The target is an Hpt domain-containing protein from Parabacteroides merdae.

Target sequence: MLGLFVSESRKDIDRLSAAVKEKDSREIISILHRNLPLWETVRLDYPVAVLRVLVKSDAGQWEDEEYVKIEKIIDAVRELISYAELMRKERQE

Starting nanobody, numbered sequentially along the chain: EVQLVESGGGLVQTGDSLRLSCAASGSTSNIFYMAWFRQAPGKQRELVARVFNYIPADYADFAKVRFTISRDTAKQTVYLQMSSLRPEDTAVYYCAVYKDNTTYWGQGTQVTVSS

Modelled complex:
């Protein structure tokens, strides 16, 4: 499960970060739609319900608060990727 | 550089509870995890628990039921609540911080659990 999470999430997390900087809400929603099922499976601490609300919301109404929530999702995903890498390293030691 | 100061160790009886604290100071930005390890005489140092910024805390099997790790991010302090202590929990408990591919260690605090 973490291996698939890492491989799929790496492809999209940099694109998501760039889309947030550009405030490209269409691209953000597209990436979240593609990744939401997998991210629900790996039990991130950030509430999945917040993700579902953002995906269904009117992106034309997004303010800074919505983009901050998405930045926190990016941070959580990157942390879980780094955790998976640490687990590989510790198993080899 | 990160400096770590542990406190809360001591001598207790089987069944008692104990709370360890560890304050981090110095260059504390970008900490990946804060953790507790322990080392009994003649044994290798082993992970007890570690706490991250966003993902759930990680526990050794022996700790999952009886111990709880927590963090106060504002104080950069990590805690270990230990319950139902047993003689086999006797060890030096070390605070650790993992940052920039480097582990920083405290000096350790002794926990001794008598029968």
């Amino acid at each position: 499960m973490l291996g698939l999470f890492v491989s799929e999430s790496r492809k999209d997390i940099d694109r998501l970060s760039a889309a947030v900087k550009e405030k490209d809400s269409r691209e953000i929603i597209s990436i979240l739609h593609r990744n939401l099922p997998l991210w629900e499976t790996v039990r991130l601490d950030y509430p999945v319900a917040v993700l579902r609300v953002l995906v269904k919301s009117d992106a034309g109404q997004w303010e800074d608060e919505e983009y901050v929530k998405i930045e926190k999702i990016i941070d959580a995903v990157r942390e879980l990727i780094s955790y998976a890498e640490l687990m590989r390293k510790e198993r080899q030691e | 550089e990160v400096q770590l100061v542990e406190s809360g160790g001591g001598l207790v009886q089987t069944g008692d509870s104990l709370r360890l604290s560890c304050a981090a100071s110095g260059s504390t930005s970008n900490i990946f995890y804060m953790a507790w390890f322990r080392q009994a005489p003649g044994k290798q140092r082993e992970l007890v628990a570690r706490v991250f910024n966003y993902i759930p805390a990680d526990y050794a099997d022996f700790a999952k039921v009886r111990f709880t790790i927590s963090r106060d991010t504002a104080k950069q302090t990590v805690y270990l609540q230990m319950s139902s202590l047993r003689p086999e929990d006797t060890a030096v408990y070390y605070c650790a911080v993992y940052k920039d591919n480097t582990t920083y260690w405290g000096q350790g605090t002794q926990v001794t659990v008598s029968s």

Every structure and binding outcome here is a computer model's prediction, and none has been measured.

Round 1 makes two substitutions in the nanobody's CDR2, R50V/I55M. Arg50 forms a salt bridge with the target's Glu90, while Ile55 lies against target Leu80 and Tyr83 and hydrogen-bonds through its backbone to Glu79. The variant is far less likely to bind than the starting design, by the model. No reliable pose emerges, so its contacts are unknown. Valine cannot form the salt bridge, and methionine is more flexible than isoleucine, but either change could be responsible.

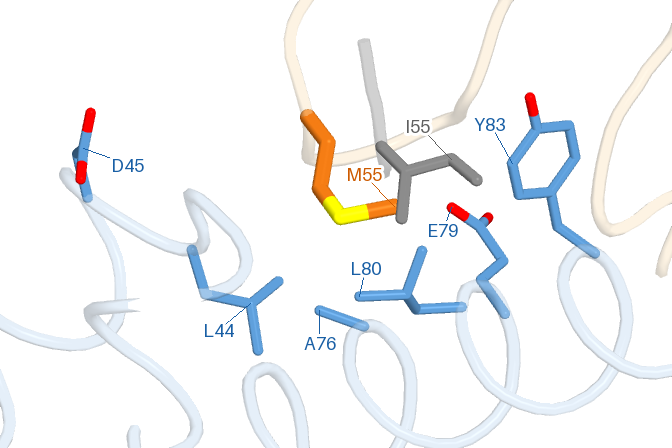
I55M near target Glu79, Leu80 and Tyr83, with the old side chain in gray, the new one in orange and the target's residues in blue. In every panel, a dashed line is a polar contact in that particular model; only those that persist from model to model count as bonds in the text.

Round 2 tries P56Y, replacing a CDR2 proline that rests on the target's Asp45. The substitution is expected to hurt badly, and the model cannot place the nanobody with confidence. Proline restricts the backbone, so tyrosine may loosen the loop as well as adding bulk.

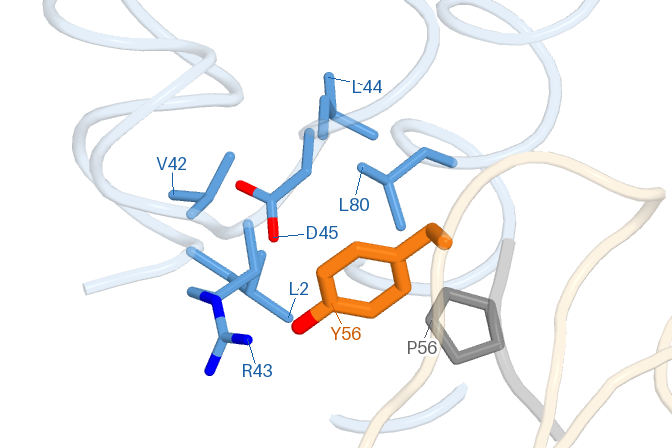
P56Y beside target Arg43, Leu44 and Asp45.

In round 3, D58F changes a CDR2 aspartate that both touches the target's Tyr83 and hydrogen-bonds to it. This design scores far below the start and has no dependable pose. Phenylalanine could in principle stack on a tyrosine, but it gives up the side-chain hydrogen bond, which suggests that a polar partner suits this spot better.

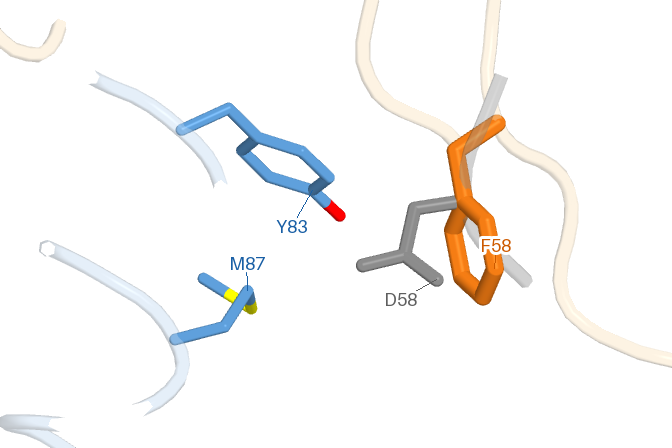
D58F with target Tyr83 and Met87.

Round 4 combines Y54R/P56T in CDR2. The nanobody's Tyr54 covers target Asp75, Ala76 and Glu79, with a hydrogen bond to Asp75 and a backbone hydrogen bond to Glu79, while its Pro56 meets target Asp45. The pair is predicted to bind much more weakly, and its placement is uncertain. Arginine might seem a good match for the acidic neighbors, but any benefit is apparently outweighed by losing the aromatic ring, the proline or both.

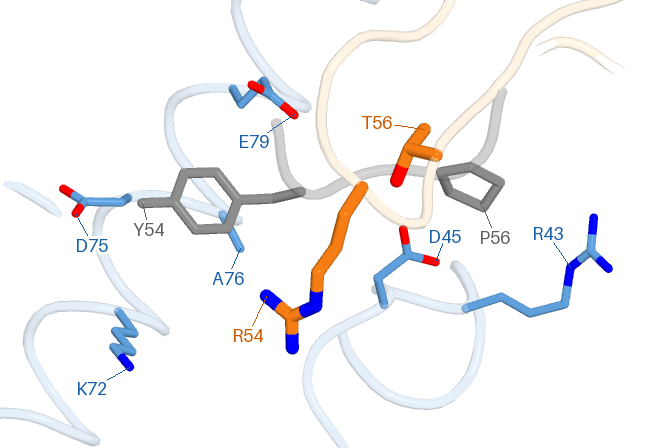
Y54R/P56T laid onto the earlier design's pose, near target Asp45, Asp75, Ala76 and Glu79.

Round 5 tests I55Y alone, at the isoleucine that contacts target Leu80 and Tyr83 and whose backbone bonds to Glu79. The result is inferior by the score, so the starting design remains the current lead. The model again settles on no convincing pose. A large ring with a polar tip may fit poorly into the space that isoleucine fills.

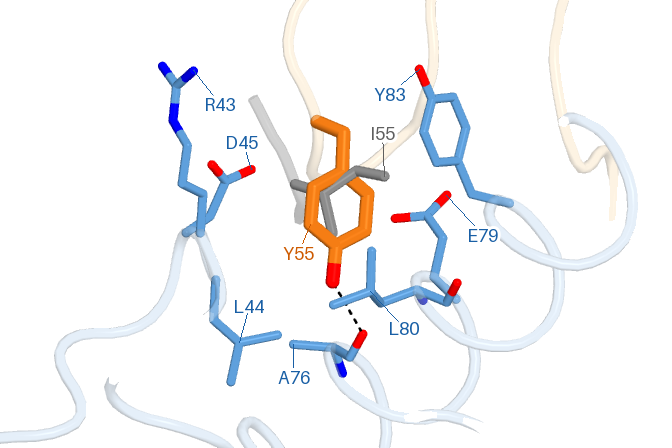
I55Y among target Glu79, Leu80 and Tyr83.

Round 6 brings F32L/Y54W. In CDR1, Phe32 leans on the target's Glu79, Ser82 and Tyr83, and in CDR2, Tyr54 spans target Asp75, Ala76 and Glu79. The variant is predicted to bind more tightly and becomes the current lead, carrying both substitutions forward.

Leu32 touches only target Ser82. Trp54 gives up the hydrogen bond to Asp75 but retains the other contacts, reaches target Tyr46 and Lys72, and forms a backbone-to-backbone hydrogen bond with Asp45. The nanobody's Phe52 also picks up target Glu79. The broader indole ring plausibly helps by covering both the target's helix and its neighboring loop, although this round cannot divide the credit between the two changes.

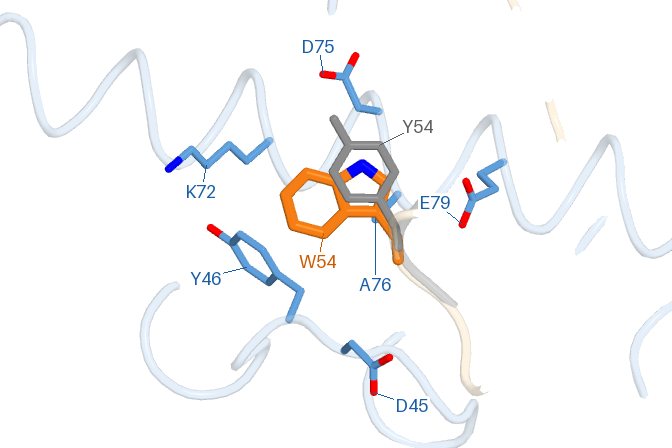
Y54W with target Asp45, Tyr46, Lys72, Asp75, Ala76 and Glu79.

Round 7 applies W54Q to that tryptophan, which reaches from target Asp45 and Tyr46 across to Lys72 and Glu79. It scores far below the current lead. Gln54 still touches target Asp75, Ala76 and Glu79 and keeps the backbone bond to Glu79, but the links to Asp45, Tyr46 and Lys72 disappear. The nanobody's Phe52 also loses target Glu79, and its Pro56 loses Arg43, its partner in the current lead. This single change shows that position 54 matters to the model, probably because a broad ring both buries surface and seats the surrounding loop.

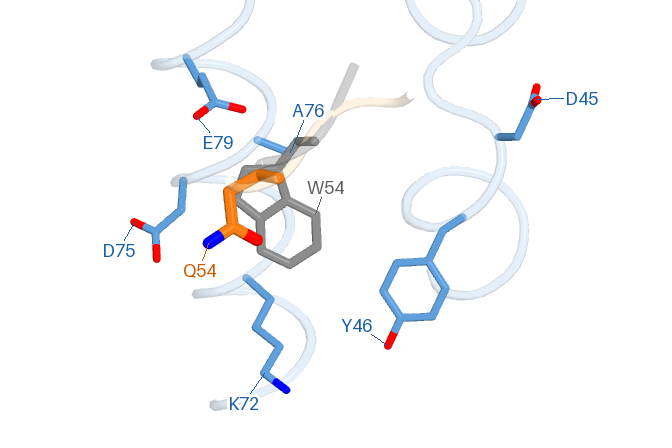
W54Q with target Asp45, Tyr46, Lys72, Asp75, Ala76 and Glu79.

Round 8 makes the conservative substitution I55L, where isoleucine sits against target Leu80 and Tyr83. By the model, the variant is less likely to bind. Leucine has the same partners and the same backbone bond to target Glu79, so the contacts do not explain the drop. The position of the side-chain branch may matter to the fit or to the loop's shape.

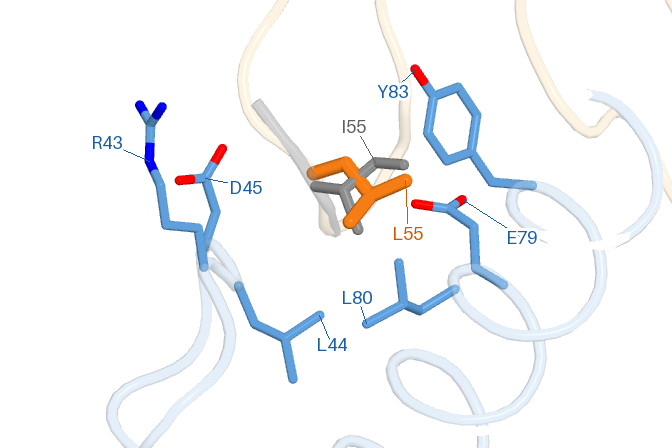
I55L next to target Glu79, Leu80 and Tyr83.

In round 9, D58E lengthens an aspartate whose only contact in the current lead is a hydrogen bond to target Tyr83. The change is expected to help, and this variant takes over as the current lead. Glu58 preserves the hydrogen bond and also lies against the tyrosine. Elsewhere, the nanobody's Leu32 gains target Leu86 and its Ile55 gains side-on contact with Glu79, while its Phe52 lets go of Glu79. One extra methylene probably lets the carboxylate keep its partner while the side chain settles more closely on it.

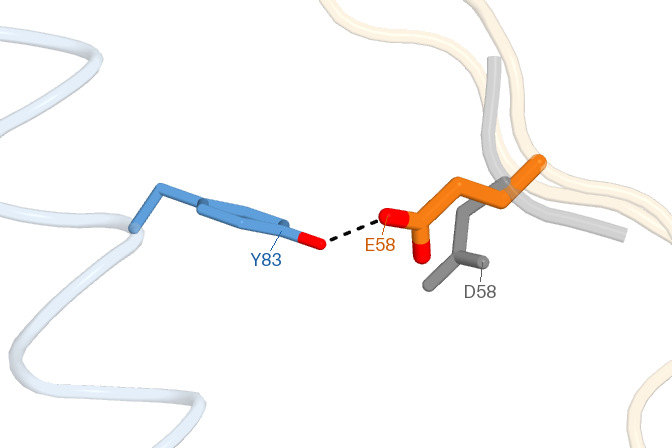
D58E beside target Tyr83.

Round 10 pairs N53P/W54F. The nanobody's Asn53 makes a backbone hydrogen bond to target Glu79, and Trp54 covers the broad patch that includes target Tyr46 and Lys72. This design is far inferior by the score. Pro53 touches Glu79 but no longer bonds to it, as expected of a residue without a backbone NH. Phe54 keeps the backbone bonds to target Asp45 and Glu79 yet falls short of Tyr46 and Lys72. Both losses could contribute.

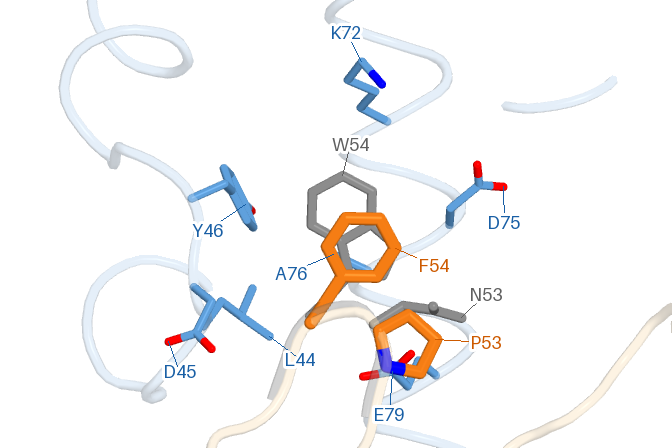
N53P/W54F near target Asp45, Tyr46, Lys72, Asp75, Ala76 and Glu79.

Round 11 introduces W54Y/Y98E, changing the same tryptophan along with a CDR3 tyrosine that rests on target Leu86. Predicted binding is much weaker. Tyr54 lacks the contacts with target Asp45, Tyr46 and Lys72. Glu98 still meets Leu86, but now offers a charged group to a hydrophobic residue. The nanobody's Leu32, Ile55 and Pro56 lose contact with target Leu86, Glu79 and Arg43 respectively, although Ile55 keeps its backbone bond and Phe52 regains Glu79. The smaller ring and the added charge are both plausible causes.

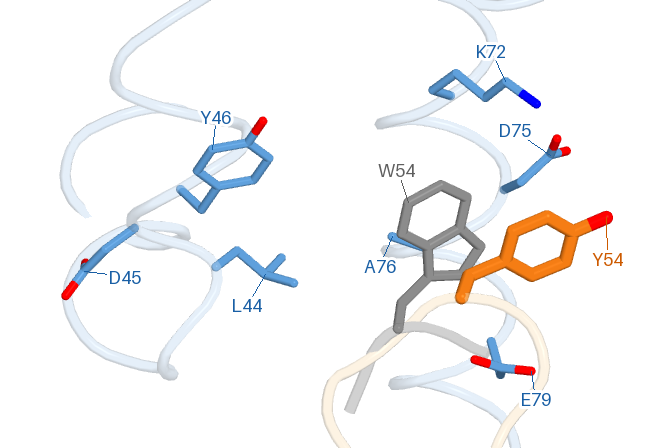
W54Y with target Asp45, Tyr46, Lys72, Asp75, Ala76 and Glu79.

Round 12 tries N101D in CDR3, where the asparagine only grazes the target's Lys89. The variant scores about level with the current lead and is not carried forward. Asp101 does form a salt bridge with Lys89. An ion pair at the edge of an interface may gain little, since water already serves both charges well.

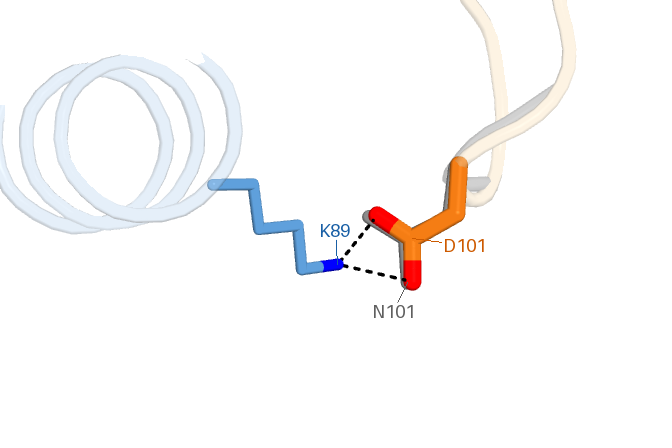
N101D beside target Lys89.

In round 13, P56E replaces the proline that rests on the target's Arg43. The model rates this variant far less likely to bind. Despite the nearby positive charge, Glu56 makes no lasting contact with the target. As with tyrosine in round 2, the likely cost is the loss of a compact, rigid residue that holds CDR2 in shape.

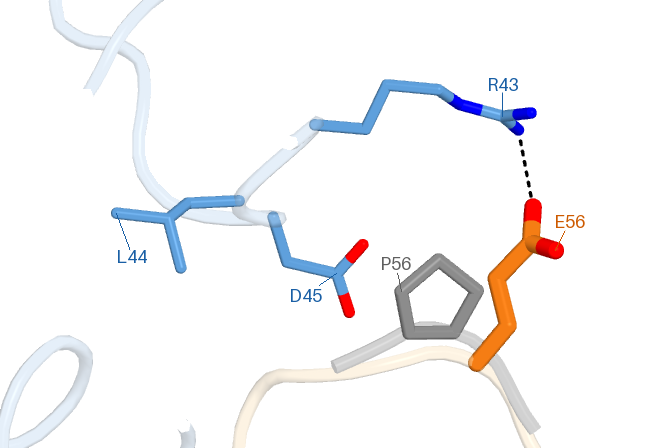
P56E near target Arg43, Leu44 and Asp45.

Round 14 tests R50S/E58I. The nanobody's Arg50 pairs with target Glu90, and its Glu58 touches and hydrogen-bonds to target Tyr83. Together the substitutions are expected to hurt severely, and the model finds no trustworthy pose. Serine is short and uncharged, and isoleucine's side chain cannot hydrogen-bond, so two polar anchors are presumably lost at once.

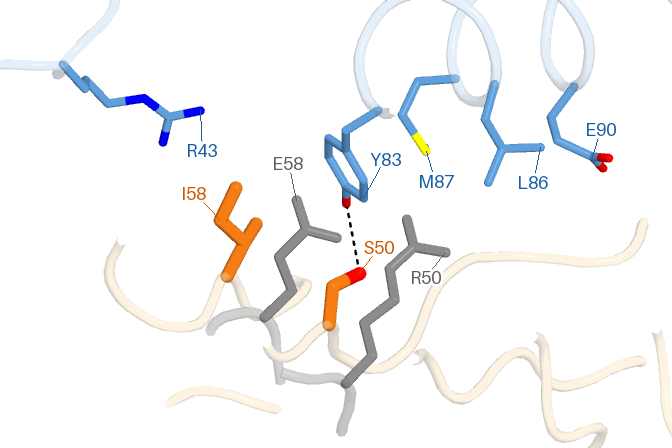
R50S/E58I with target Tyr83, Met87 and Glu90.

Round 15 makes L32F/W54Y, restoring the two original residues while keeping Glu58. In the current lead, Leu32 contacts target Glu79, Ser82 and Leu86, and Trp54 extends to target Asp45, Tyr46 and Lys72. The variant scores below the current lead. Phe32 adds target Tyr83, and Tyr54 recovers the hydrogen bond to Asp75 but loses Asp45, Tyr46 and Lys72. This agrees with round 6 and suggests that tryptophan's reach is worth more than that bond, though position 32 again changes alongside it.

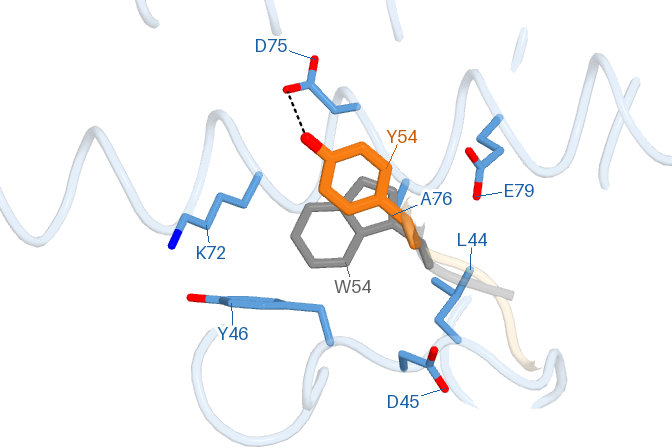
W54Y among target Asp45, Tyr46, Lys72, Asp75, Ala76 and Glu79.

Round 16 uses R50F/E58V, again changing the nanobody's partners for target Glu90 and Tyr83. The design is predicted to bind far more weakly, with no well-defined pose. Hydrophobic side chains can supply neither the salt bridge nor the hydrogen bond, and their greasy surface apparently does not make up for it.

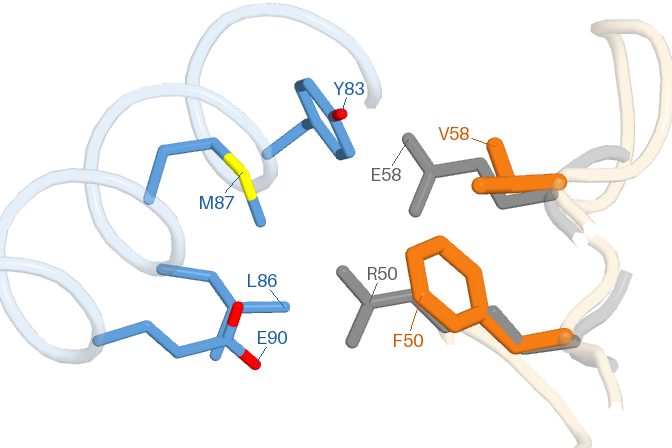
R50F/E58V laid onto the earlier design's pose, near target Tyr83, Leu86, Met87 and Glu90.

Round 17 combines N53D/I55V. Both original residues bond to target Glu79 through their backbones, and Ile55 also presses on target Glu79, Leu80 and Tyr83. The pair falls far below the current lead in score and cannot be placed reliably. Aspartate may be repelled by Glu79, and valine may leave the hydrophobic patch underfilled, but the two effects cannot be separated.

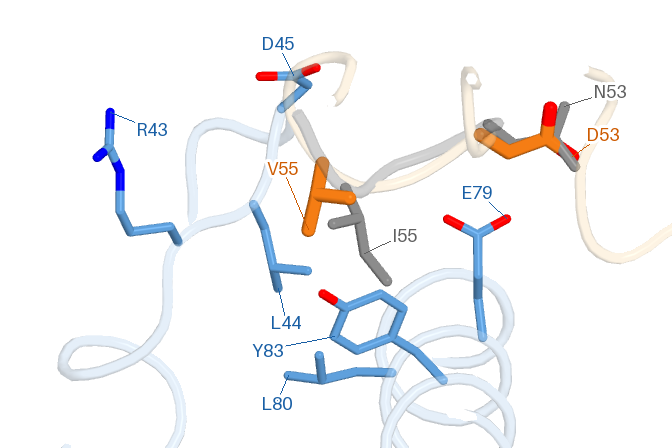
N53D/I55V laid onto the earlier design's pose, near target Glu79, Leu80 and Tyr83.

Round 18 tries Y33P/R50G. In CDR1, Tyr33 lies against target Leu86, while Arg50 supplies the salt bridge to target Glu90. This variant is much less likely to bind, by the model, and its pose is unresolved. Both contacting side chains are gone, and proline and glycine could also disturb the nanobody's local backbone.

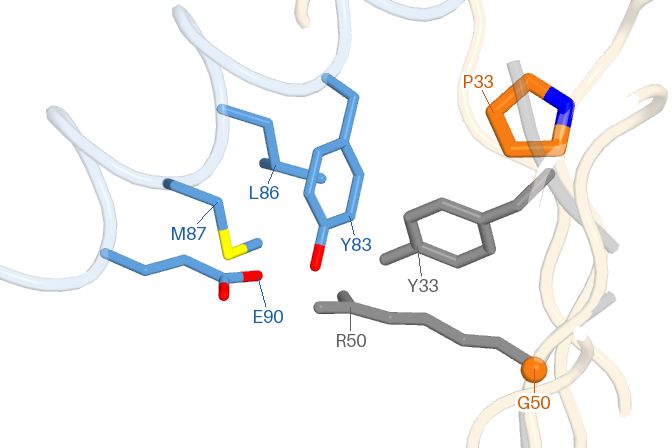
Y33P/R50G laid onto the earlier design's pose, near target Tyr83, Leu86, Met87 and Glu90.

The best design is the one from round 9, carrying F32L/Y54W/D58E. It scores far above the starting nanobody, although the model is only moderately confident in its interface.

Final sequence: EVQLVESGGGLVQTGDSLRLSCAASGSTSNILYMAWFRQAPGKQRELVARVFNWIPAEYADFAKVRFTISRDTAKQTVYLQMSSLRPEDTAVYYCAVYKDNTTYWGQGTQVTVSS

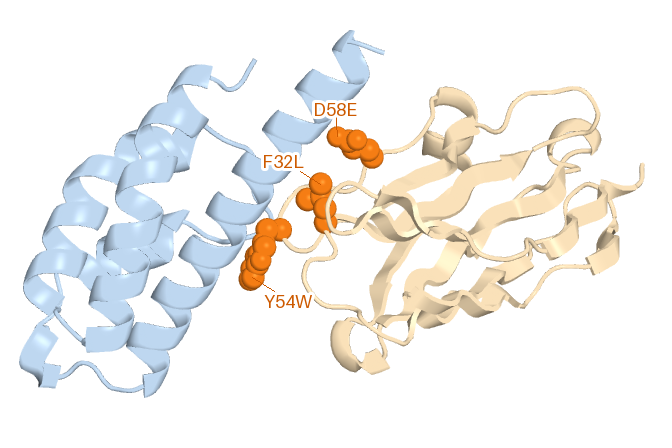
The final complex, with the target in pale blue, the nanobody in pale orange and the side chains that differ from the start as orange spheres.

The predictions favor a binder whose CDR2 grips the target helix running through Lys72, Glu79, Tyr83 and Glu90 and also reaches the loop from Arg43 to Tyr46. At nanobody position 54 they prefer tryptophan, the only residue tried that touches target Tyr46 and Lys72. Position 55 is best served by isoleucine against target Leu80 and Tyr83, with even leucine scoring lower, and position 56 by proline. At position 58, glutamate both hydrogen-bonds to target Tyr83 and lies against it, next to the contact made by the nanobody's Phe52. The backbone of nanobody residues 53 to 55 should stay free to bond to target Glu79.

Other preferences rest on paired changes and are less certain. Every variant without the nanobody's Arg50 fares far worse, which argues for keeping its salt bridge to target Glu90. Leu32, Tyr33 and Tyr98 of the nanobody give target Leu86 a plausible hydrophobic cover, and Asn53 is worth retaining over proline or aspartate.

The predictions argue against shrinking position 54, reshaping 55 or 56, and putting hydrophobic residues at 50 or 58. They also offer little support for adding a charge simply because an opposite one is nearby: Glu56 finds no steady partner, and Asp101 gains a salt bridge to target Lys89 with no clear gain in predicted binding.